Biochemist: The target is an ABM domain-containing protein from Sordariales. Its site mixes greasy side chains with charged and polar ones, so a binder must cover the former without stranding the latter. We begin with a 69-residue minibinder.

Target: MTLPFLVFLYPKPEKLARAEELAQIISDYVKANEPGVLQYQWFRVADDPDGPAIAVKETYADQASLDAHKETPKFAWLVKISQEEDIFRAPLKVLPIDFITGFDRR

Starting binder: NEEPPPGETPEERRQREQRLEMLRLFKRVYRKAVASGEVPEDTLRDIAEFIRYLASPEARARGKFYLPH

The two are predicted to dock like this:
């Protein structure tokens, strides 16, 4: 059973460009190295009155794929850099979600 | 392993738990990286240094930890 998540990140305004740069780096790595990550899409939230936010749509093939993602040296590097550079202003929201209905017109 | 400070607020508890979860994560990553034999020494050293930081009094005093997903 796949594990879909909707994740919200809250970078400091002055760190938004850097957060998007880091998002590109980890996204490229995950695409190249983690076939168990089925979806990994990053969005800038438009017009958030509380300040900048990033939404991430993540889908893992199974629990083992999620665990492996969090245990890569690249993910550890991302965690370390985000802490050292003081990227975030608030705790992340990590929301497991269930599909109700919808489509992806491709 | 770490005992909570007296009078800890709910937010302080959440921050301590985030730091400790981050510490557990990095220890797991370090163990796997060593066992693989395929991770560069510079990377292993960086991970080990961050583990030491997370366990330090400096990190405890900072109080703001946000674990990515």
């Amino acid at each position: 059973m796949t594990l879909p998540f909707l994740v919200f990140l809250y970078p400091k305004p002055e760190k938004l460009a850097r957060a998007e740069e880091l998002a590109q780096i980890i996204s490229d790595y995950v695409k190249a190295n983690e076939p168990g990550v089925l979806q990994y899409q990053w969005f800038r939230v438009a017009d958030d009155p509380d300040g900048p936010a990033i939404a991430v749509k993540e889908t893992y093939a199974d629990q083992a794929s999620l665990d492996a993602h969090k245990e890569t040296p690249k993910f550890a590097w991302l965690v370390k850099i985000s802490q050292e550079e003081d990227i975030f202003r608030a705790p992340l929201k990590v929301l497991p979600i269930d599909f109700i209905t919808g489509f992806d017109r491709r | 392993n770490e005992e909570p400070p007296p009078g800890e607020t709910p937010e302080e508890r959440r921050q301590r738990e985030q730091r400790l979860e981050m510490l557990r994560l990095f220890k797991r990553v370090y163990r796997k990286a060593v066992a693989s034999g395929e991770v560069p020494e510079d990377t292993l050293r960086d991970i080990a240094e961050f583990i030491r930081y997370l366990a330090s009094p400096e990190a405890r005093a900072r109080g703001k930890f946000y674990l990515p997903h």

Structural biologist: Every structure and outcome here is a prediction, plausible but untested by experiment.

Biochemist: What do the binder substitutions R62->F and F65->Y do?

Structural biologist: Predicted affinity falls. R62, in helix 3, hydrogen-bonds to the target's Q83 backbone and pairs with its D86, while loop residue F65 rests on Q83. The variant has no reliable pose, and neither substitution can be singled out.

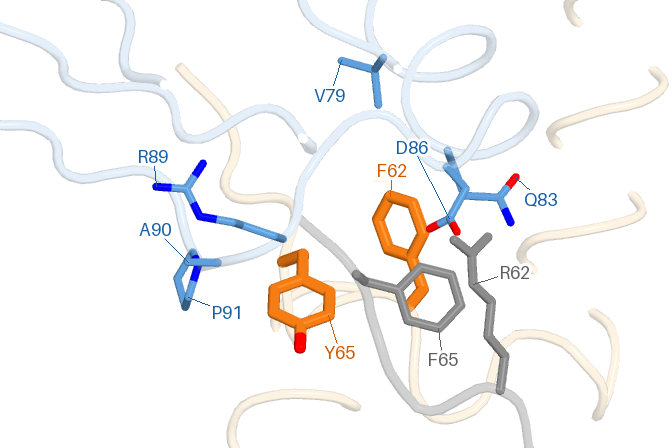
R62->F and F65->Y near target Q83 and D86, with old side chains gray, new ones orange and target residues blue. Throughout, dashed lines are the polar contacts of just the one model drawn; only those that persist from model to model count as bonds in the text.

Biochemist: And F65->T alone?

Structural biologist: Predicted affinity falls sharply, and no dependable pose emerges. Small, branched threonine probably cannot replace the ring against the target's Q83.

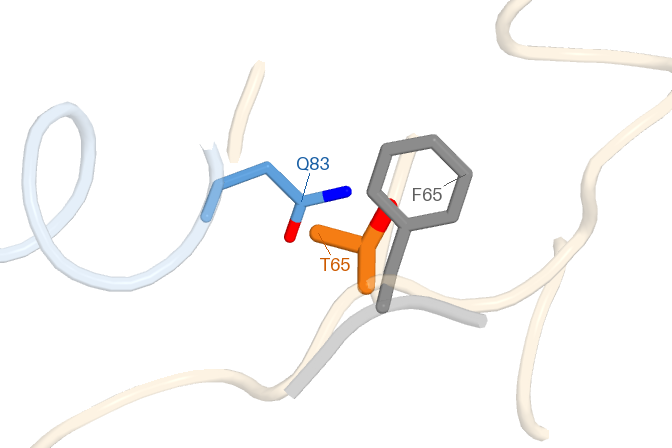
F65->T beside target Q83.

Biochemist: What about D46->E with R62->H?

Structural biologist: Predicted affinity holds level. Either acid at helix 2 position 46 only grazes the target. H62 gives up arginine's hydrogen bond and salt bridge, suggesting that these contribute little.

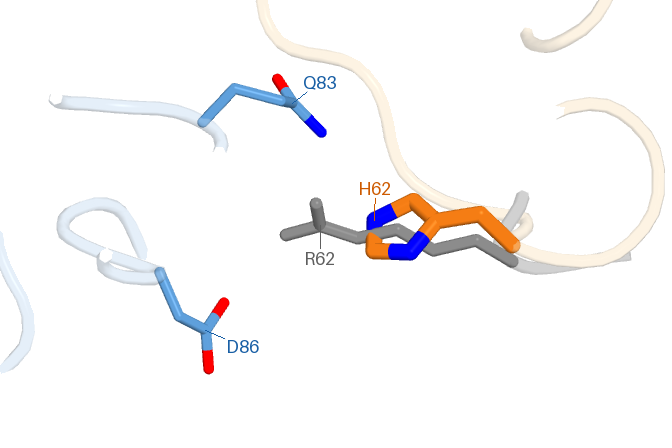
R62->H near target Q83 and D86.

Biochemist: How do L25->K and L67->E fare?

Structural biologist: Predicted affinity decreases. L25 in helix 1 covered the target's F75, and loop residue L67 its V79. K25 turns to the target's K70 backbone and E71, while E67 merely brushes L92. Neighboring contacts shift too. Trading greasy contacts for charges may be the cost.

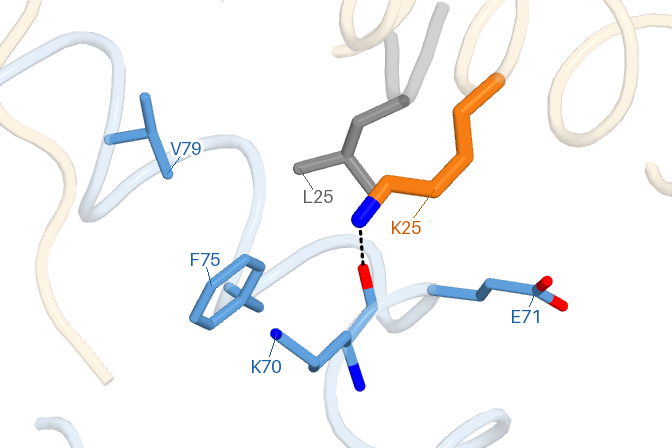
L25->K with target K70, E71, F75 and V79.

Biochemist: What happens with R62->M?

Structural biologist: Predicted affinity is essentially unchanged. Methionine hardly reaches the target's Q83 and cannot pair with D86, so arginine's polar contacts look dispensable.

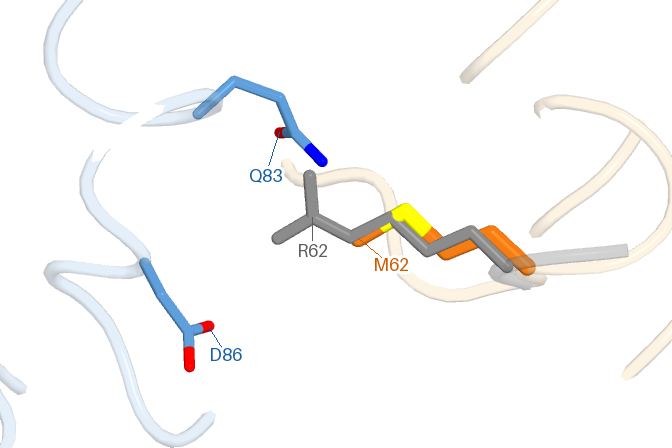
R62->M near target Q83 and D86.

Biochemist: And F26->Y with V29->W, both in helix 1?

Structural biologist: There is a large fall in predicted affinity. F26 lay against the target's A76, V79 and K80, and V29 against its E71 and A76. The pose becomes uncertain, perhaps because the added bulk crowds the facing helices.

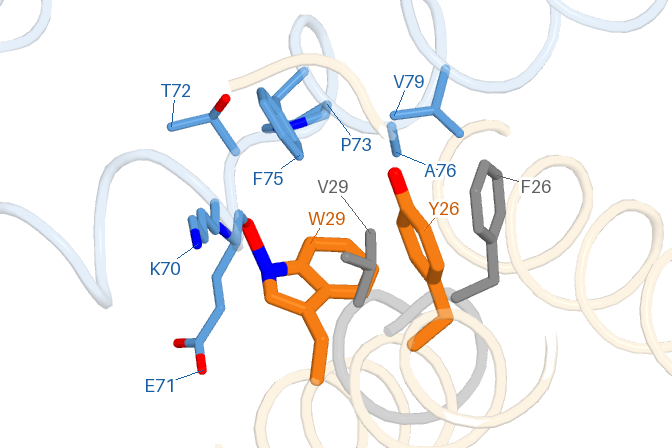
F26->Y and V29->W near target E71, A76 and V79.

Biochemist: What does F26->Q do?

Structural biologist: Predicted affinity rises, making this the baseline. Glutamine still touches the target's A76 and adds a hydrogen bond to its backbone, which a phenyl ring cannot form. Binder F50 picks up the target's V79, though L25 leaves F75. A polar anchor seems to suit this spot.

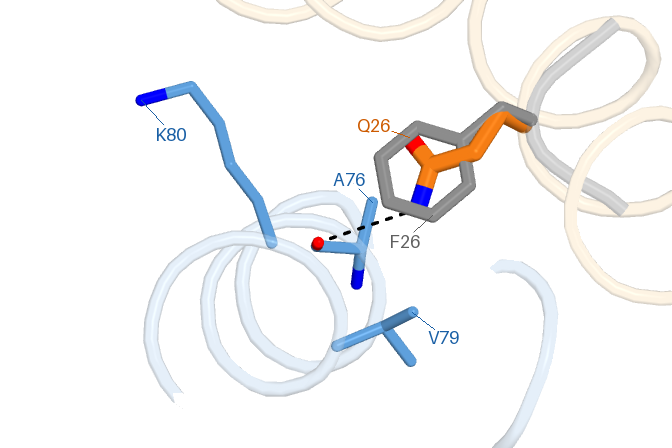
F26->Q with target A76, V79 and K80.

Biochemist: Now R62->H with Y66->I?

Structural biologist: Predicted affinity drops steeply. H62 loses the salt bridge, but that was tolerated earlier, so suspicion falls on loop position 66. Tyrosine spans the target's F88, A90 and P91, whereas the shorter isoleucine misses P91.

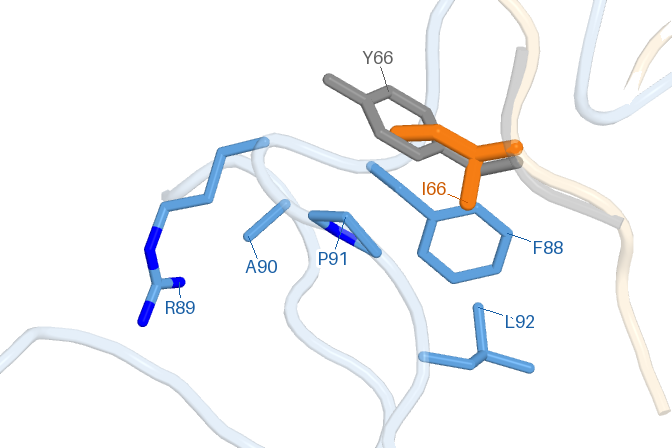
Y66->I with target F88, A90 and P91.

Biochemist: What of Q18->A with P68->F?

Structural biologist: Predicted affinity hardly moves. Helix 1 position 18 has no stable contact either way. Loop residue P68 touched the target's F75 and V79; phenylalanine also reaches L9, L78, S82, F88 and L92. Binder L67 loses the target's V79, however, and H69 a hydrogen bond, possibly offsetting that gain.

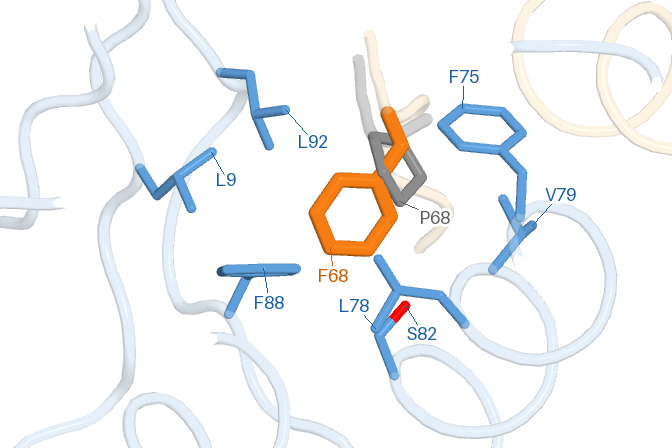
P68->F among target L9, F75, L78, V79, F88 and L92.

Biochemist: And E3->P with P68->M?

Structural biologist: Predicted affinity increases, and both join the baseline. Loop position 3 makes no lasting contact. M68 nestles among the target's F75, L78, V79 and F88, and binder Y66's backbone now hydrogen-bonds to its Q83, although L67 and H69 suffer the same losses as before. Flexible methionine may suit this greasy hollow, but its effect is not separated from P3's.

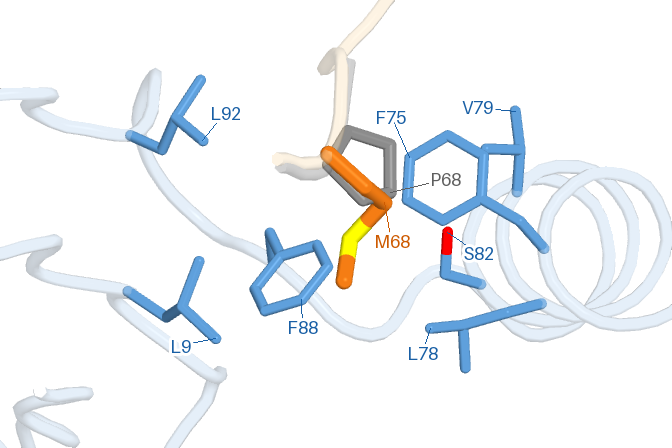
P68->M among target F75, L78, V79 and F88.

Biochemist: What follows from V29->P?

Structural biologist: A steep decrease in predicted affinity, with no trustworthy pose. Proline lacks the amide hydrogen a helix needs, and probably distorts helix 1 where valine met the target's E71 and A76.

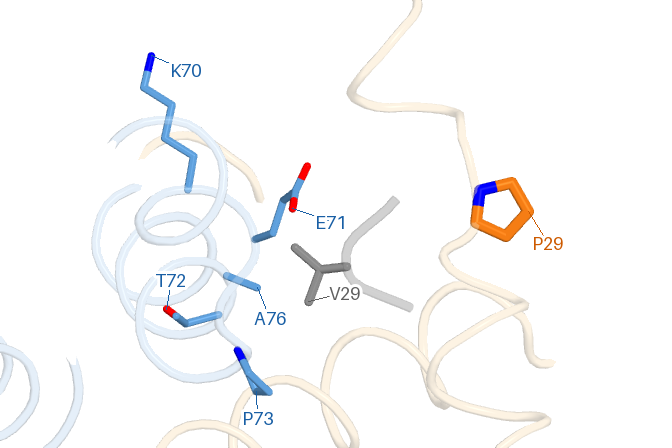
V29->P, laid onto the earlier pose, near target E71 and A76.

Biochemist: How about V29->I with Y66->F?

Structural biologist: Predicted affinity falls. I29 keeps valine's partners. F66 still covers the target's F88, A90 and P91, but loses R89 and the backbone hydrogen bond to Q83. Either that loosening or the extra bulk at 29 could be responsible.

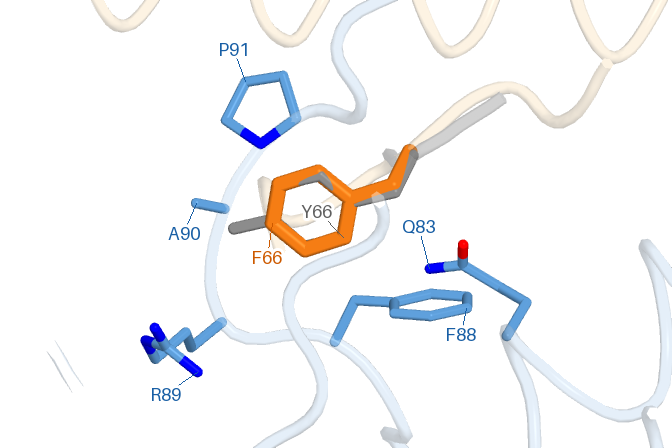
Y66->F with target Q83, F88, R89, A90 and P91.

Biochemist: And V29->T by itself?

Structural biologist: Predicted affinity decreases. Threonine resembles valine in shape but swaps a methyl for a hydroxyl. Here it keeps the target's E71 and loses A76, which may account for the decrease.

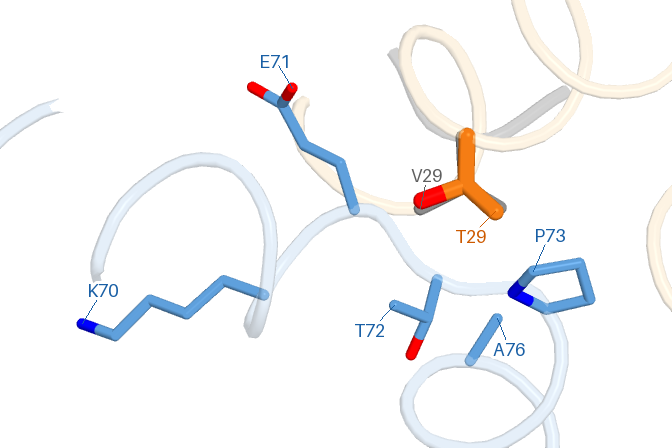
V29->T near target E71 and A76.

Biochemist: What about Q18->M with V29->T?

Structural biologist: Predicted affinity falls a long way, and the pose is unresolved. M18 apparently worsens what T29 does alone, but Q18 had no stable target contact, so the contacts offer no explanation.

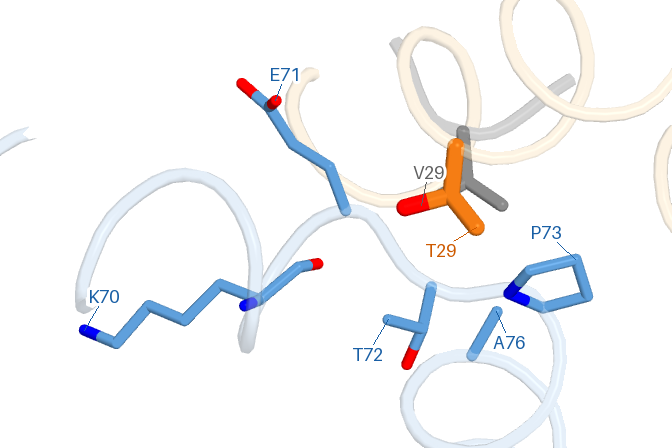
V29->T, laid onto the earlier pose, near target E71 and A76.

Biochemist: What do Y66->F and L67->F do together?

Structural biologist: They bring a large decrease in predicted affinity. F66 trades the hydrogen bond to the target's Q83 for a backbone pairing with L92. F67, where leucine only skimmed L92, spreads over the target's F75, V79, F88 and L92. Meanwhile binder M68 loses F75, Q26 its hydrogen bond and K32 its packing against E71. The new ring may be displacing better contacts.

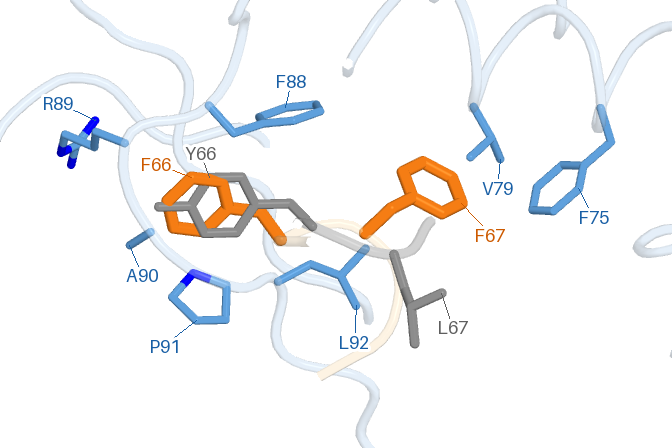
Y66->F and L67->F with target F75, V79, F88 and L92.

Biochemist: And R28->E with D46->E?

Structural biologist: Predicted affinity falls heavily, leaving no credible pose. R28 in helix 1 formed a salt bridge with the target's E71, which glutamate would repel. That is the likelier cause, since E46 appeared in an earlier neutral variant.

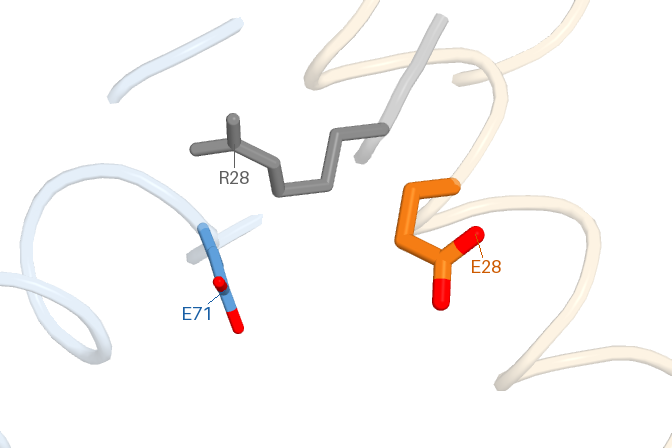
R28->E beside target E71.

Biochemist: What about D46->E with F50->M, both in helix 2?

Structural biologist: Again predicted affinity decreases greatly. E46 makes no stable contact. F50 covered the target's V79, K80 and Q83, and methionine misses Q83. Helix 1 gains some contacts, but Q26 lets go of the target's A76 and R28 stops packing against E71. The ring may help seat both helices.

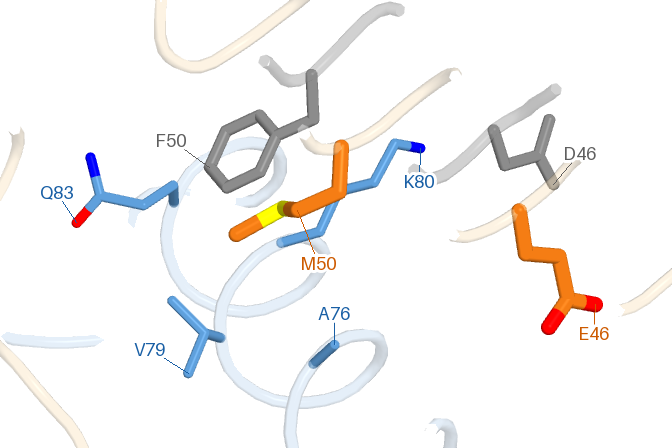
F50->M and D46->E near target V79, K80 and Q83.

Biochemist: And V29->T with T43->E?

Structural biologist: Predicted affinity rises, so both enter the baseline. T29 now touches the target's E71 and A76, as valine did. Position 43, in helix 2, only grazes the target's P73 before and after. Since T29 alone was unfavorable, E43 makes the difference in this pairing, though its contacts do not show why.

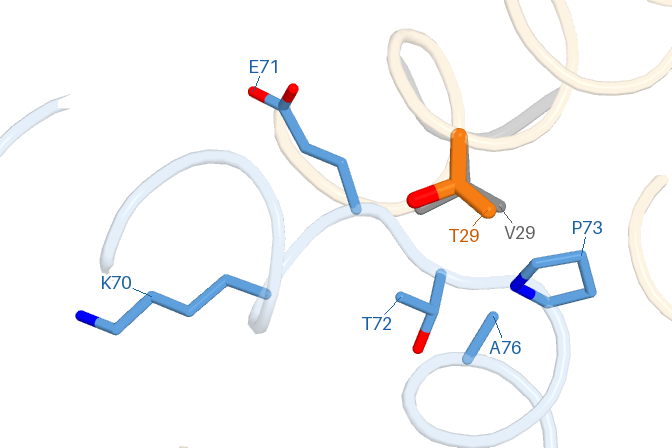
V29->T with target E71, P73 and A76.

Biochemist: Which design comes out best overall?

Structural biologist: That last one, carrying E3->P, F26->Q, V29->T, T43->E and P68->M. Its predicted affinity is far above the start's, and its interface is confidently modelled.

Final binder: NEPPPPGETPEERRQREQRLEMLRLQKRTYRKAVASGEVPEDELRDIAEFIRYLASPEARARGKFYLMH

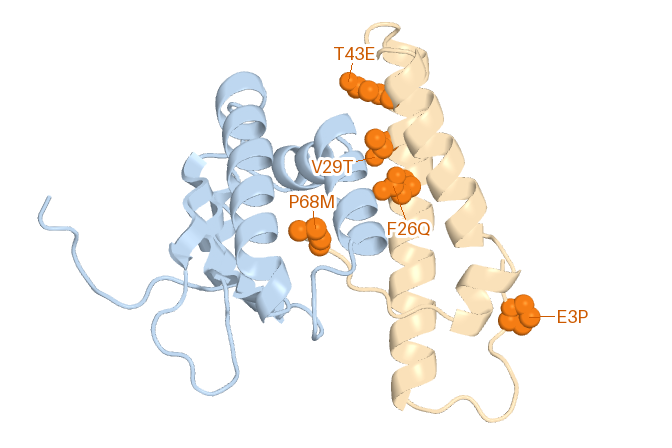
The final complex, target pale blue and binder pale orange, with side chains that differ from the start as orange spheres.

Biochemist: So what does this target want from a binder?

Structural biologist: On helix 1, the predictions favor positive charge facing the target's E71, supplied by R28 and K32, and glutamine at 26 to hydrogen-bond with its A76 backbone. Position 29 suits a compact side chain: valine, or threonine when E43 accompanies it. Helix 2 does best with phenylalanine at 50, over the target's V79, K80 and Q83.

In the binder's tail, they favor F65, tyrosine at 66 across the target's F88, A90 and P91, and methionine at 68 in the hollow lined by F75, L78 and F88. Binder H69, never varied, touches the target's F5, V7 and V94 and hydrogen-bonds to E58. Position 62 can do without its charge.

They disfavor proline at 29 and threonine at 65. From paired substitutions, and so less certainly, they also argue against an acid at 28, extra bulk at 26 and 29, charges at 25 and 67, and a ring at 67 that gains contacts at its neighbors' expense.